User: What surface of the bacterial SpoIIAA-like protein does this 67-residue minibinder cover?

Target: MIRKLPESTENVLGFEVDGKVTLEQELELIAMVEAALDTHGKVSVLVILDEKASWGIEAGYKDLKWAMKHVKSFHRIAVVSDRKIWEWFVAIDSPFAKMLGIGEKHFDMANLNKAWEWVRE

Starting binder: PTPQEVSNEGIGILREAVRNDDGNKLLEAFQIVPDLVDEVEDHEEEIRILERFARAMFEVRAWKLSQ

Structure prediction before any mutation:
Amino acid sequence: MIRKLPESTENVLGFEVDGKVTLEQELELIAMVEAALDTHGKVSVLVILDEKASWGIEAGYKDLKWAMKHVKSFHRIAVVSDRKIWEWFVAIDSPFAKMLGIGEKHFDMANLNKAWEWVRE
Amino acid sequence: PTPQEVSNEGIGILREAVRNDDGNKLLEAFQIVPDLVDEVEDHEEEIRILERFARAMFEVRAWKLSQ
Repeated sequence: MIRKLPESTENVLGFEVDGKVTLEQELELIAMVEAALDTHGKVSVLVILDEKASWGIEAGYKDLKWAMKHVKSFHRIAVVSDRKIWEWFVAIDSPFAKMLGIGEKHFDMANLNKAWEWVRE
Repeated sequence: PTPQEVSNEGIGILREAVRNDDGNKLLEAFQIVPDLVDEVEDHEEEIRILERFARAMFEVRAWKLSQ
């Protein structure tokens, strides 16, 4: 399940992921981000990953392919989760993001407000 | 060129970009593979190409940390 957060603005999009993301849900996520890009050219994203958040194989590779095509379209990405796997993923991924001019940071759930402050900068 | 040949080229550019701390080369690598995957009709081959590139990203990161 993917839910757009009410704290979202026109170019700072928040999402909550709970459970396994299907290909259909991934395509809906992509459509929402692409709509914001049509208006603003760059977006920032905050994603909350609940304890059981994961991507199905199809959805995961679609997400990767789409993200690689749109690396110039991102300003900041905040990953909010209490699971170590997502902290580790961000630690590996953020140097690549930084080389591309993208800020990427992990926050635990206790720091959700700080994540919102940072991603909006 | 075959999908495998272009996937190998994208991985090579990725490795060079990280070795030289070259963001423009990294961007080039990130754009070559998806464009080619769009031309691949075989879904299993598409997944294999993306998996190889993702694995190369992790291997390059591990190499950089060992420096």

Advisor: It covers a helical face where the target's Y61, M68, V71, I92, F96, M99 and L100 offer nonpolar surface, alongside charged E58, K65, K69 and K72. The binder meets it mainly with helices 2 and 3. All structures and binding effects here come from computation, not measurement. Each candidate is compared with the reference, the best design so far.

User: Does the P34V candidate show enhanced affinity over the start?

Advisor: Yes, predicted affinity is enhanced. In helix 2, proline lies against target K65, M68 and K69. Valine keeps M68 and K69, though binder D38 loses its salt bridge to K69. Restoring the backbone NH that proline lacks may steady the helix. This candidate becomes the reference.

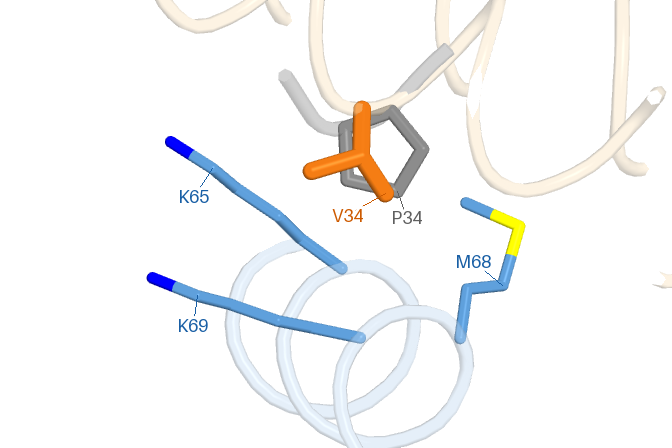
P34V is shown with the old side chain gray, the new one orange, and target K65, M68 and K69 blue. Each close-up shows one of several predicted models, with close polar atoms joined by dashes; the discussion ignores those that don't recur across predictions.

User: Will D21T let the binder engage the target more strongly?

Advisor: No, about as strongly, by prediction. Either residue at this loop position only grazes target M99. Binder V60 loses contact with target F96, at no evident cost. The reference stays.

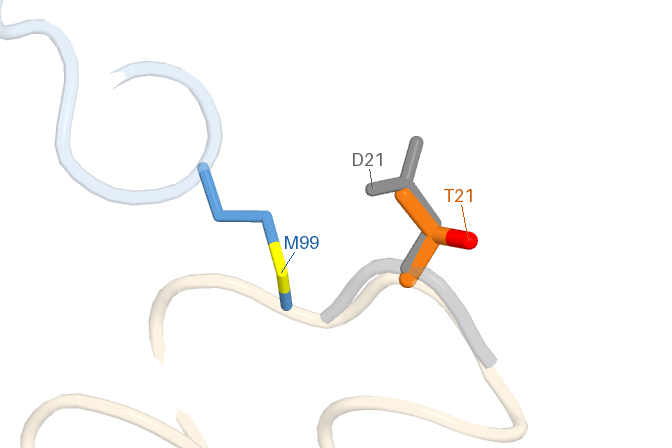
D21T is shown with target M99.

User: Verdict on F53Q?

Advisor: Detrimental, as modelled. Glutamine in helix 3 still meets target M68, as phenylalanine does, but binder V18 comes away from target F96. A polar amide is probably a poorer partner for methionine than an aromatic ring, and F53 stays.

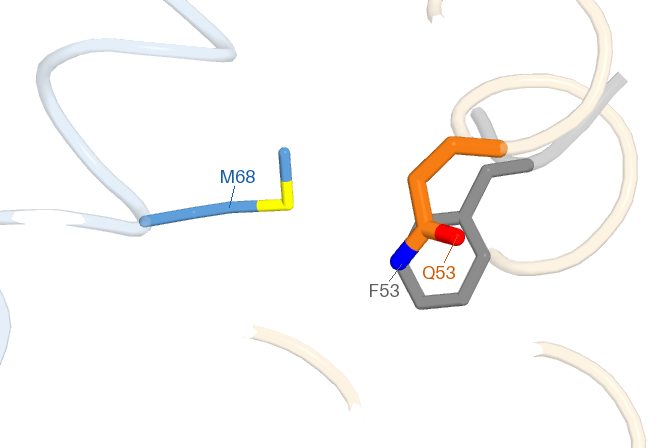
F53Q is shown with target M68.

User: Does L50R show enhanced affinity over the reference?

Advisor: No, predicted affinity is greatly diminished. Leucine in helix 3 rests against target Y61 and K65, whereas the arginine candidate has no reliably modelled binding position. A positive charge pressed against K65 is a plausible cause. L50 stays.

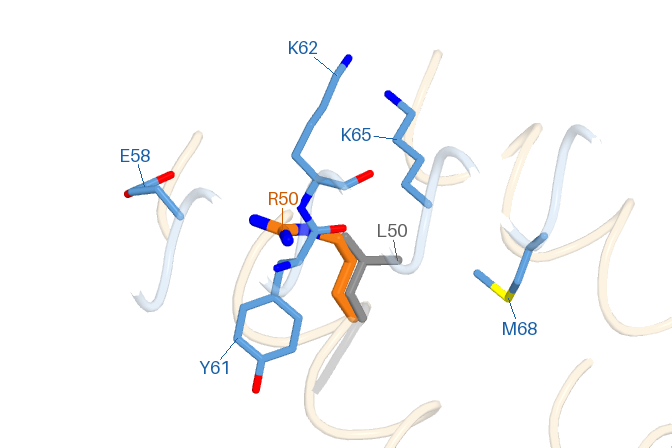
L50R is laid onto the reference's pose, with target E58, Y61, K62, K65 and M68.

User: Will A54Y make the binder hold on more strongly?

Advisor: No, it is expected to bind less strongly. Alanine in helix 3 hardly reaches target L64, while tyrosine makes real contact. That gain does not explain the setback, though the ring may be awkward to accommodate. A54 stays.

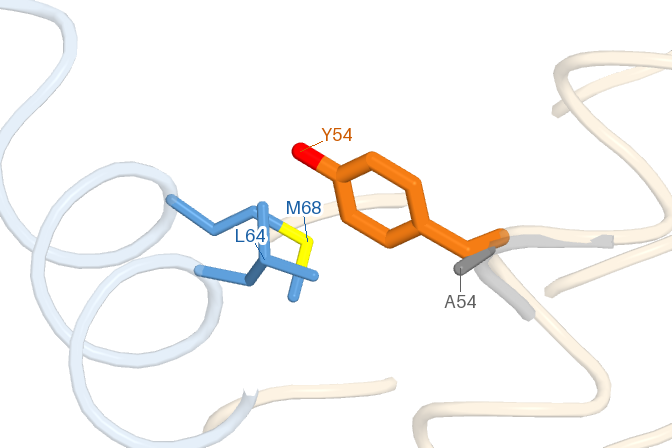
A54Y is shown with target L64 and M68.

User: Verdict on E51A?

Advisor: Beneficial, by prediction. Both residues contact target Y61 from helix 3, and with alanine present, binder R61 gains a hydrogen bond to the backbone of target A91. Alanine may spare the cost of partly burying a charge against the tyrosine ring. The reference is now P34V/E51A.

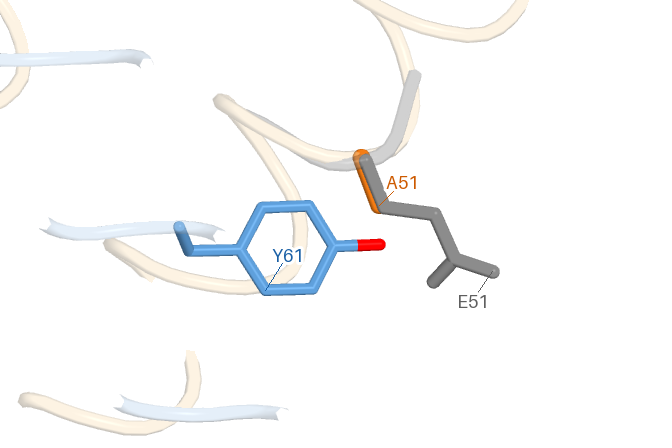
E51A is shown with target Y61.

User: Does F53L enhance affinity?

Advisor: No, computed affinity drops sharply. Phenylalanine lies against target M68, but with leucine the binder cannot be placed with confidence. Since glutamine also does worse, this site seems to need the ring's size and shape as well as nonpolar character. F53 is kept.

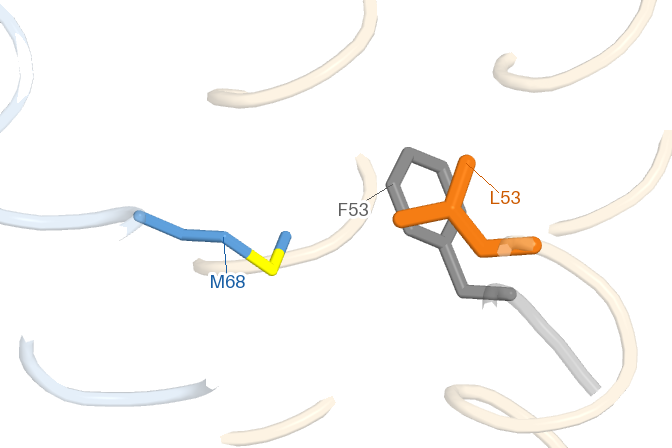
F53L is shown with target M68.

User: Will A51L let the binder engage more strongly?

Advisor: No, far less strongly in the prediction. Alanine touches target Y61, while leucine finds no lasting partner. Gains elsewhere, from binder V33, D38 and H43 to target M68, K69 and Y61 respectively, do not compensate. Space may be tight here, with branched leucine adapting less well than the original flexible glutamate. A51 stays.

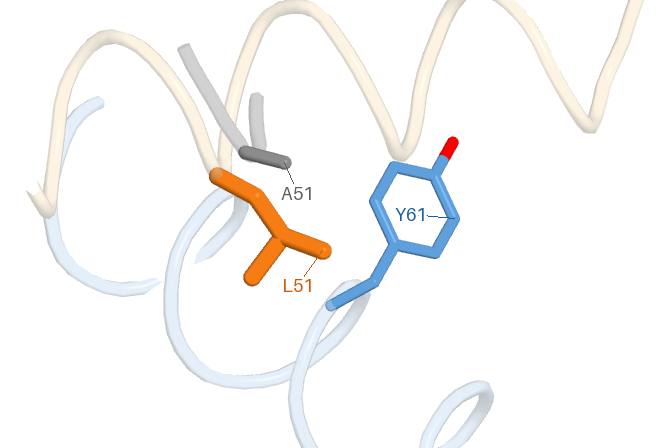
A51L is shown with target Y61.

User: Verdict on M57H?

Advisor: Strongly detrimental, as computed. Methionine in helix 3 leans on target F96, while histidine holds no consistent contact. Binder L26 also loses F96, and binder R61 trades hydrogen bonds to the backbone of target A91 and I92 for a salt bridge to D93. Binder V33 and K64 pick up target M68 and F96 respectively, but apparently cannot replace methionine's flexible, nonpolar fit. M57 stays.

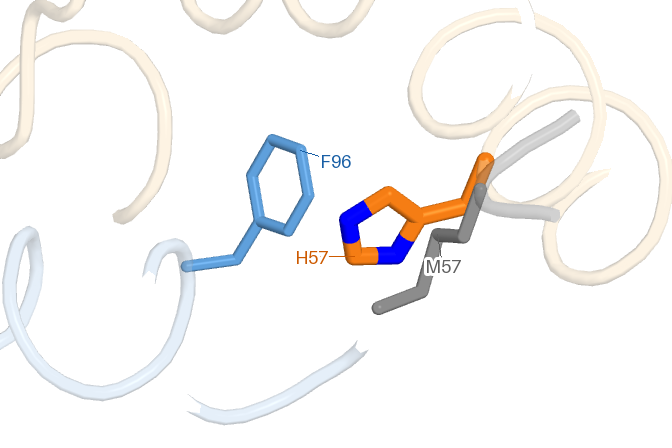
M57H is shown with target F96.

User: Does the D21P candidate show enhanced affinity?

Advisor: No, modelled affinity is diminished. Proline only brushes target M99, just as aspartate does, so the contacts offer no explanation. Because threonine is tolerated, proline's rigid backbone may be what troubles this loop. D21 stays.

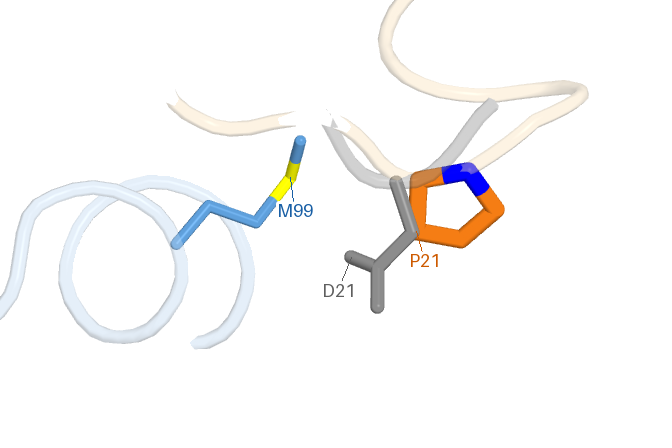
D21P is shown with target M99.

User: Will L50F make the binder grip more strongly?

Advisor: No, it is predicted to grip about as strongly. Phenylalanine keeps target Y61 and K65 and adds L64 and M68. Binder E46 gains a hydrogen bond to target Y61, and binder D38 a salt bridge to target K69. However, binder A51 leaves Y61, and binder R61 loses its hydrogen bond to target I92. The gains and losses may cancel, and L50 stays.

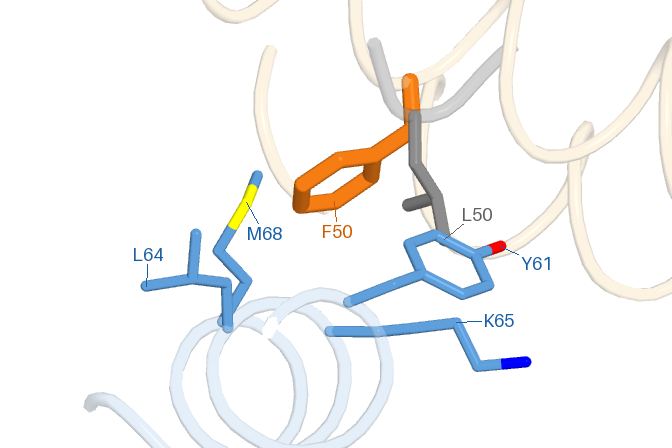
L50F is shown with target Y61, L64, K65 and M68.

User: Verdict on V37T?

Advisor: Beneficial, in the model. Valine in helix 2 sits against target K65. Threonine, similar in shape, keeps that contact and adds a hydrogen bond to it. This probably suits lysine, whose hydrocarbon stem ends in a charged amine. The reference becomes P34V/V37T/E51A.

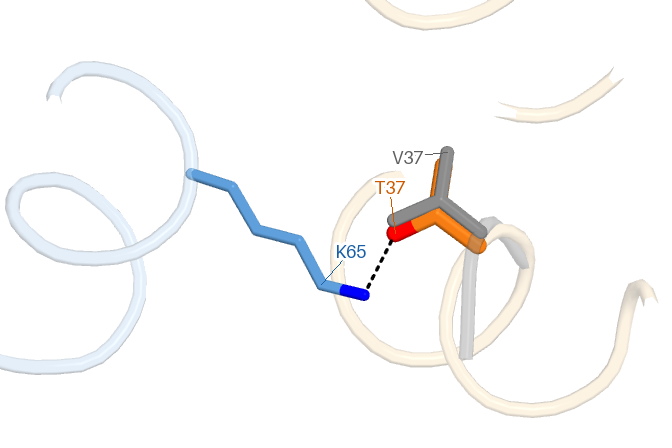
V37T is shown with target K65.

User: Does F30M improve affinity over that reference?

Advisor: No, predicted affinity is comparable. Phenylalanine in helix 2 contacts target M68, V71 and L100, and methionine gives up V71. A flexible nonpolar chain seems an adequate substitute, but the reference keeps F30.

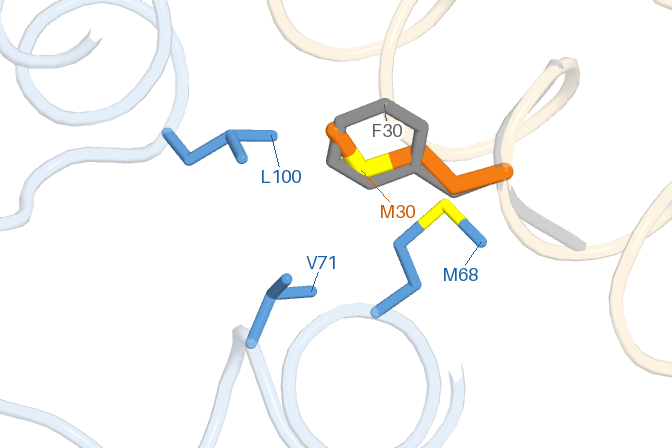
F30M is shown with target M68, V71 and L100.

User: Will D38Y let the binder engage more strongly?

Advisor: No, far less strongly, by prediction. Aspartate in helix 2 forms a salt bridge with target K65, and the tyrosine candidate yields no trustworthy bound arrangement. Lost negative charge, added bulk or both could be responsible. D38 stays.

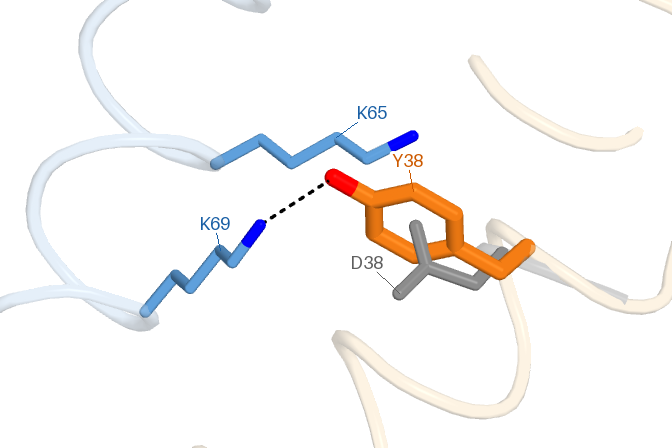
D38Y is shown with target K65 and K69.

User: Verdict on R61G?

Advisor: Beneficial, as computed. The binder's arginine in helix 3 lies against target I92, P95 and F96 and hydrogen-bonds to the I92 backbone. Glycine only skims I92 and F96, but binder K64 now reaches target P95, and binder L65 reaches target A91. Removing the long side chain may let the end of the helix settle against the target. The mutation joins the reference.

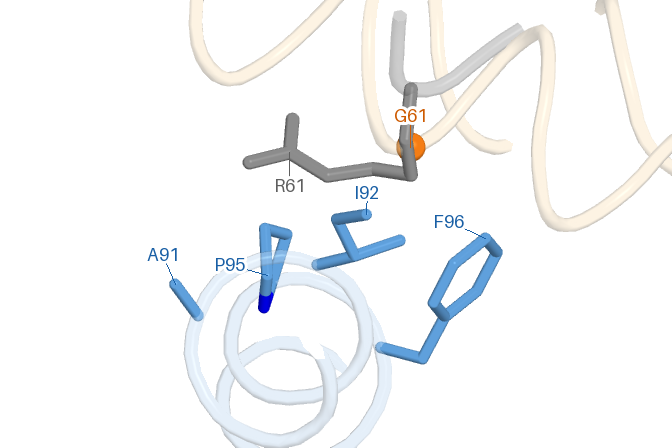
R61G is shown with target A91, I92, P95 and F96.

User: Does the I47R candidate show enhanced affinity?

Advisor: No, expected affinity is comparable. Isoleucine in helix 3 contacts target Y61. Arginine instead lies against target E58 and forms a salt bridge, while binder H43 loses its packing against E58. This looks like an even trade, and I47 stays.

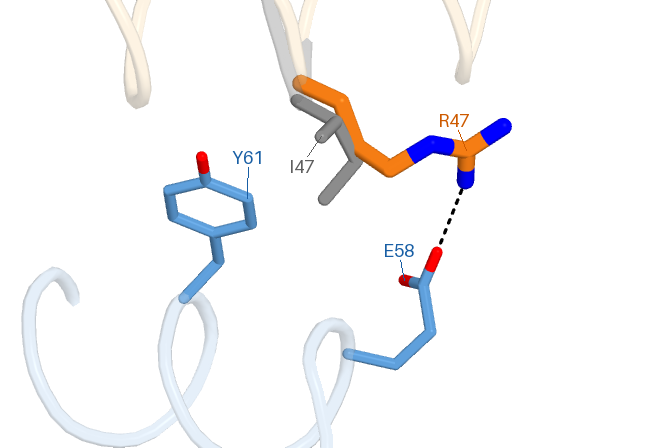
I47R is shown with target E58 and Y61.

User: Which candidate is best overall?

Advisor: P34V/V37T/E51A/R61G is predicted to bind far better than the start, with a confidently modelled interface.

Its sequence: PTPQEVSNEGIGILREAVRNDDGNKLLEAFQIVVDLTDEVEDHEEEIRILARFARAMFEVGAWKLSQ

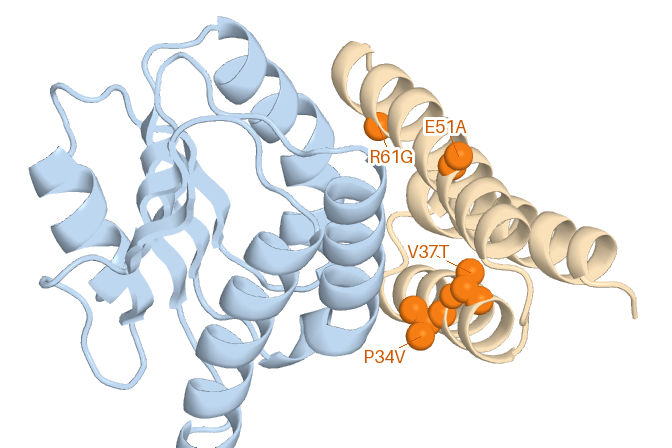
The whole final complex is shown with the target pale blue, the binder pale orange, and side chains that differ from the start as orange spheres.

User: What does this target want from a binder?

Advisor: The predictions favor a nonpolar core. Binder F53 covers target M68 and seems to need its ring, while position 30 nearby accepts phenylalanine or methionine. Binder V18, L26, M57 and V60 gather around target F96. Against target Y61 and K65, position 50 takes leucine or phenylalanine.

Around that core, they favor polar partners for the target's charges: binder T37, D38 and E46 for K65, and binder H43 for E58. They also favor valine over proline at binder position 34, and small residues at 51 and 61, so a larger side chain with more contacts is not automatically better.

In the binder, the predictions argue against polar replacements at 53 or 57, leucine at 51 or 53, arginine at 50, tyrosine at 38 or 54, and proline in the loop at 21.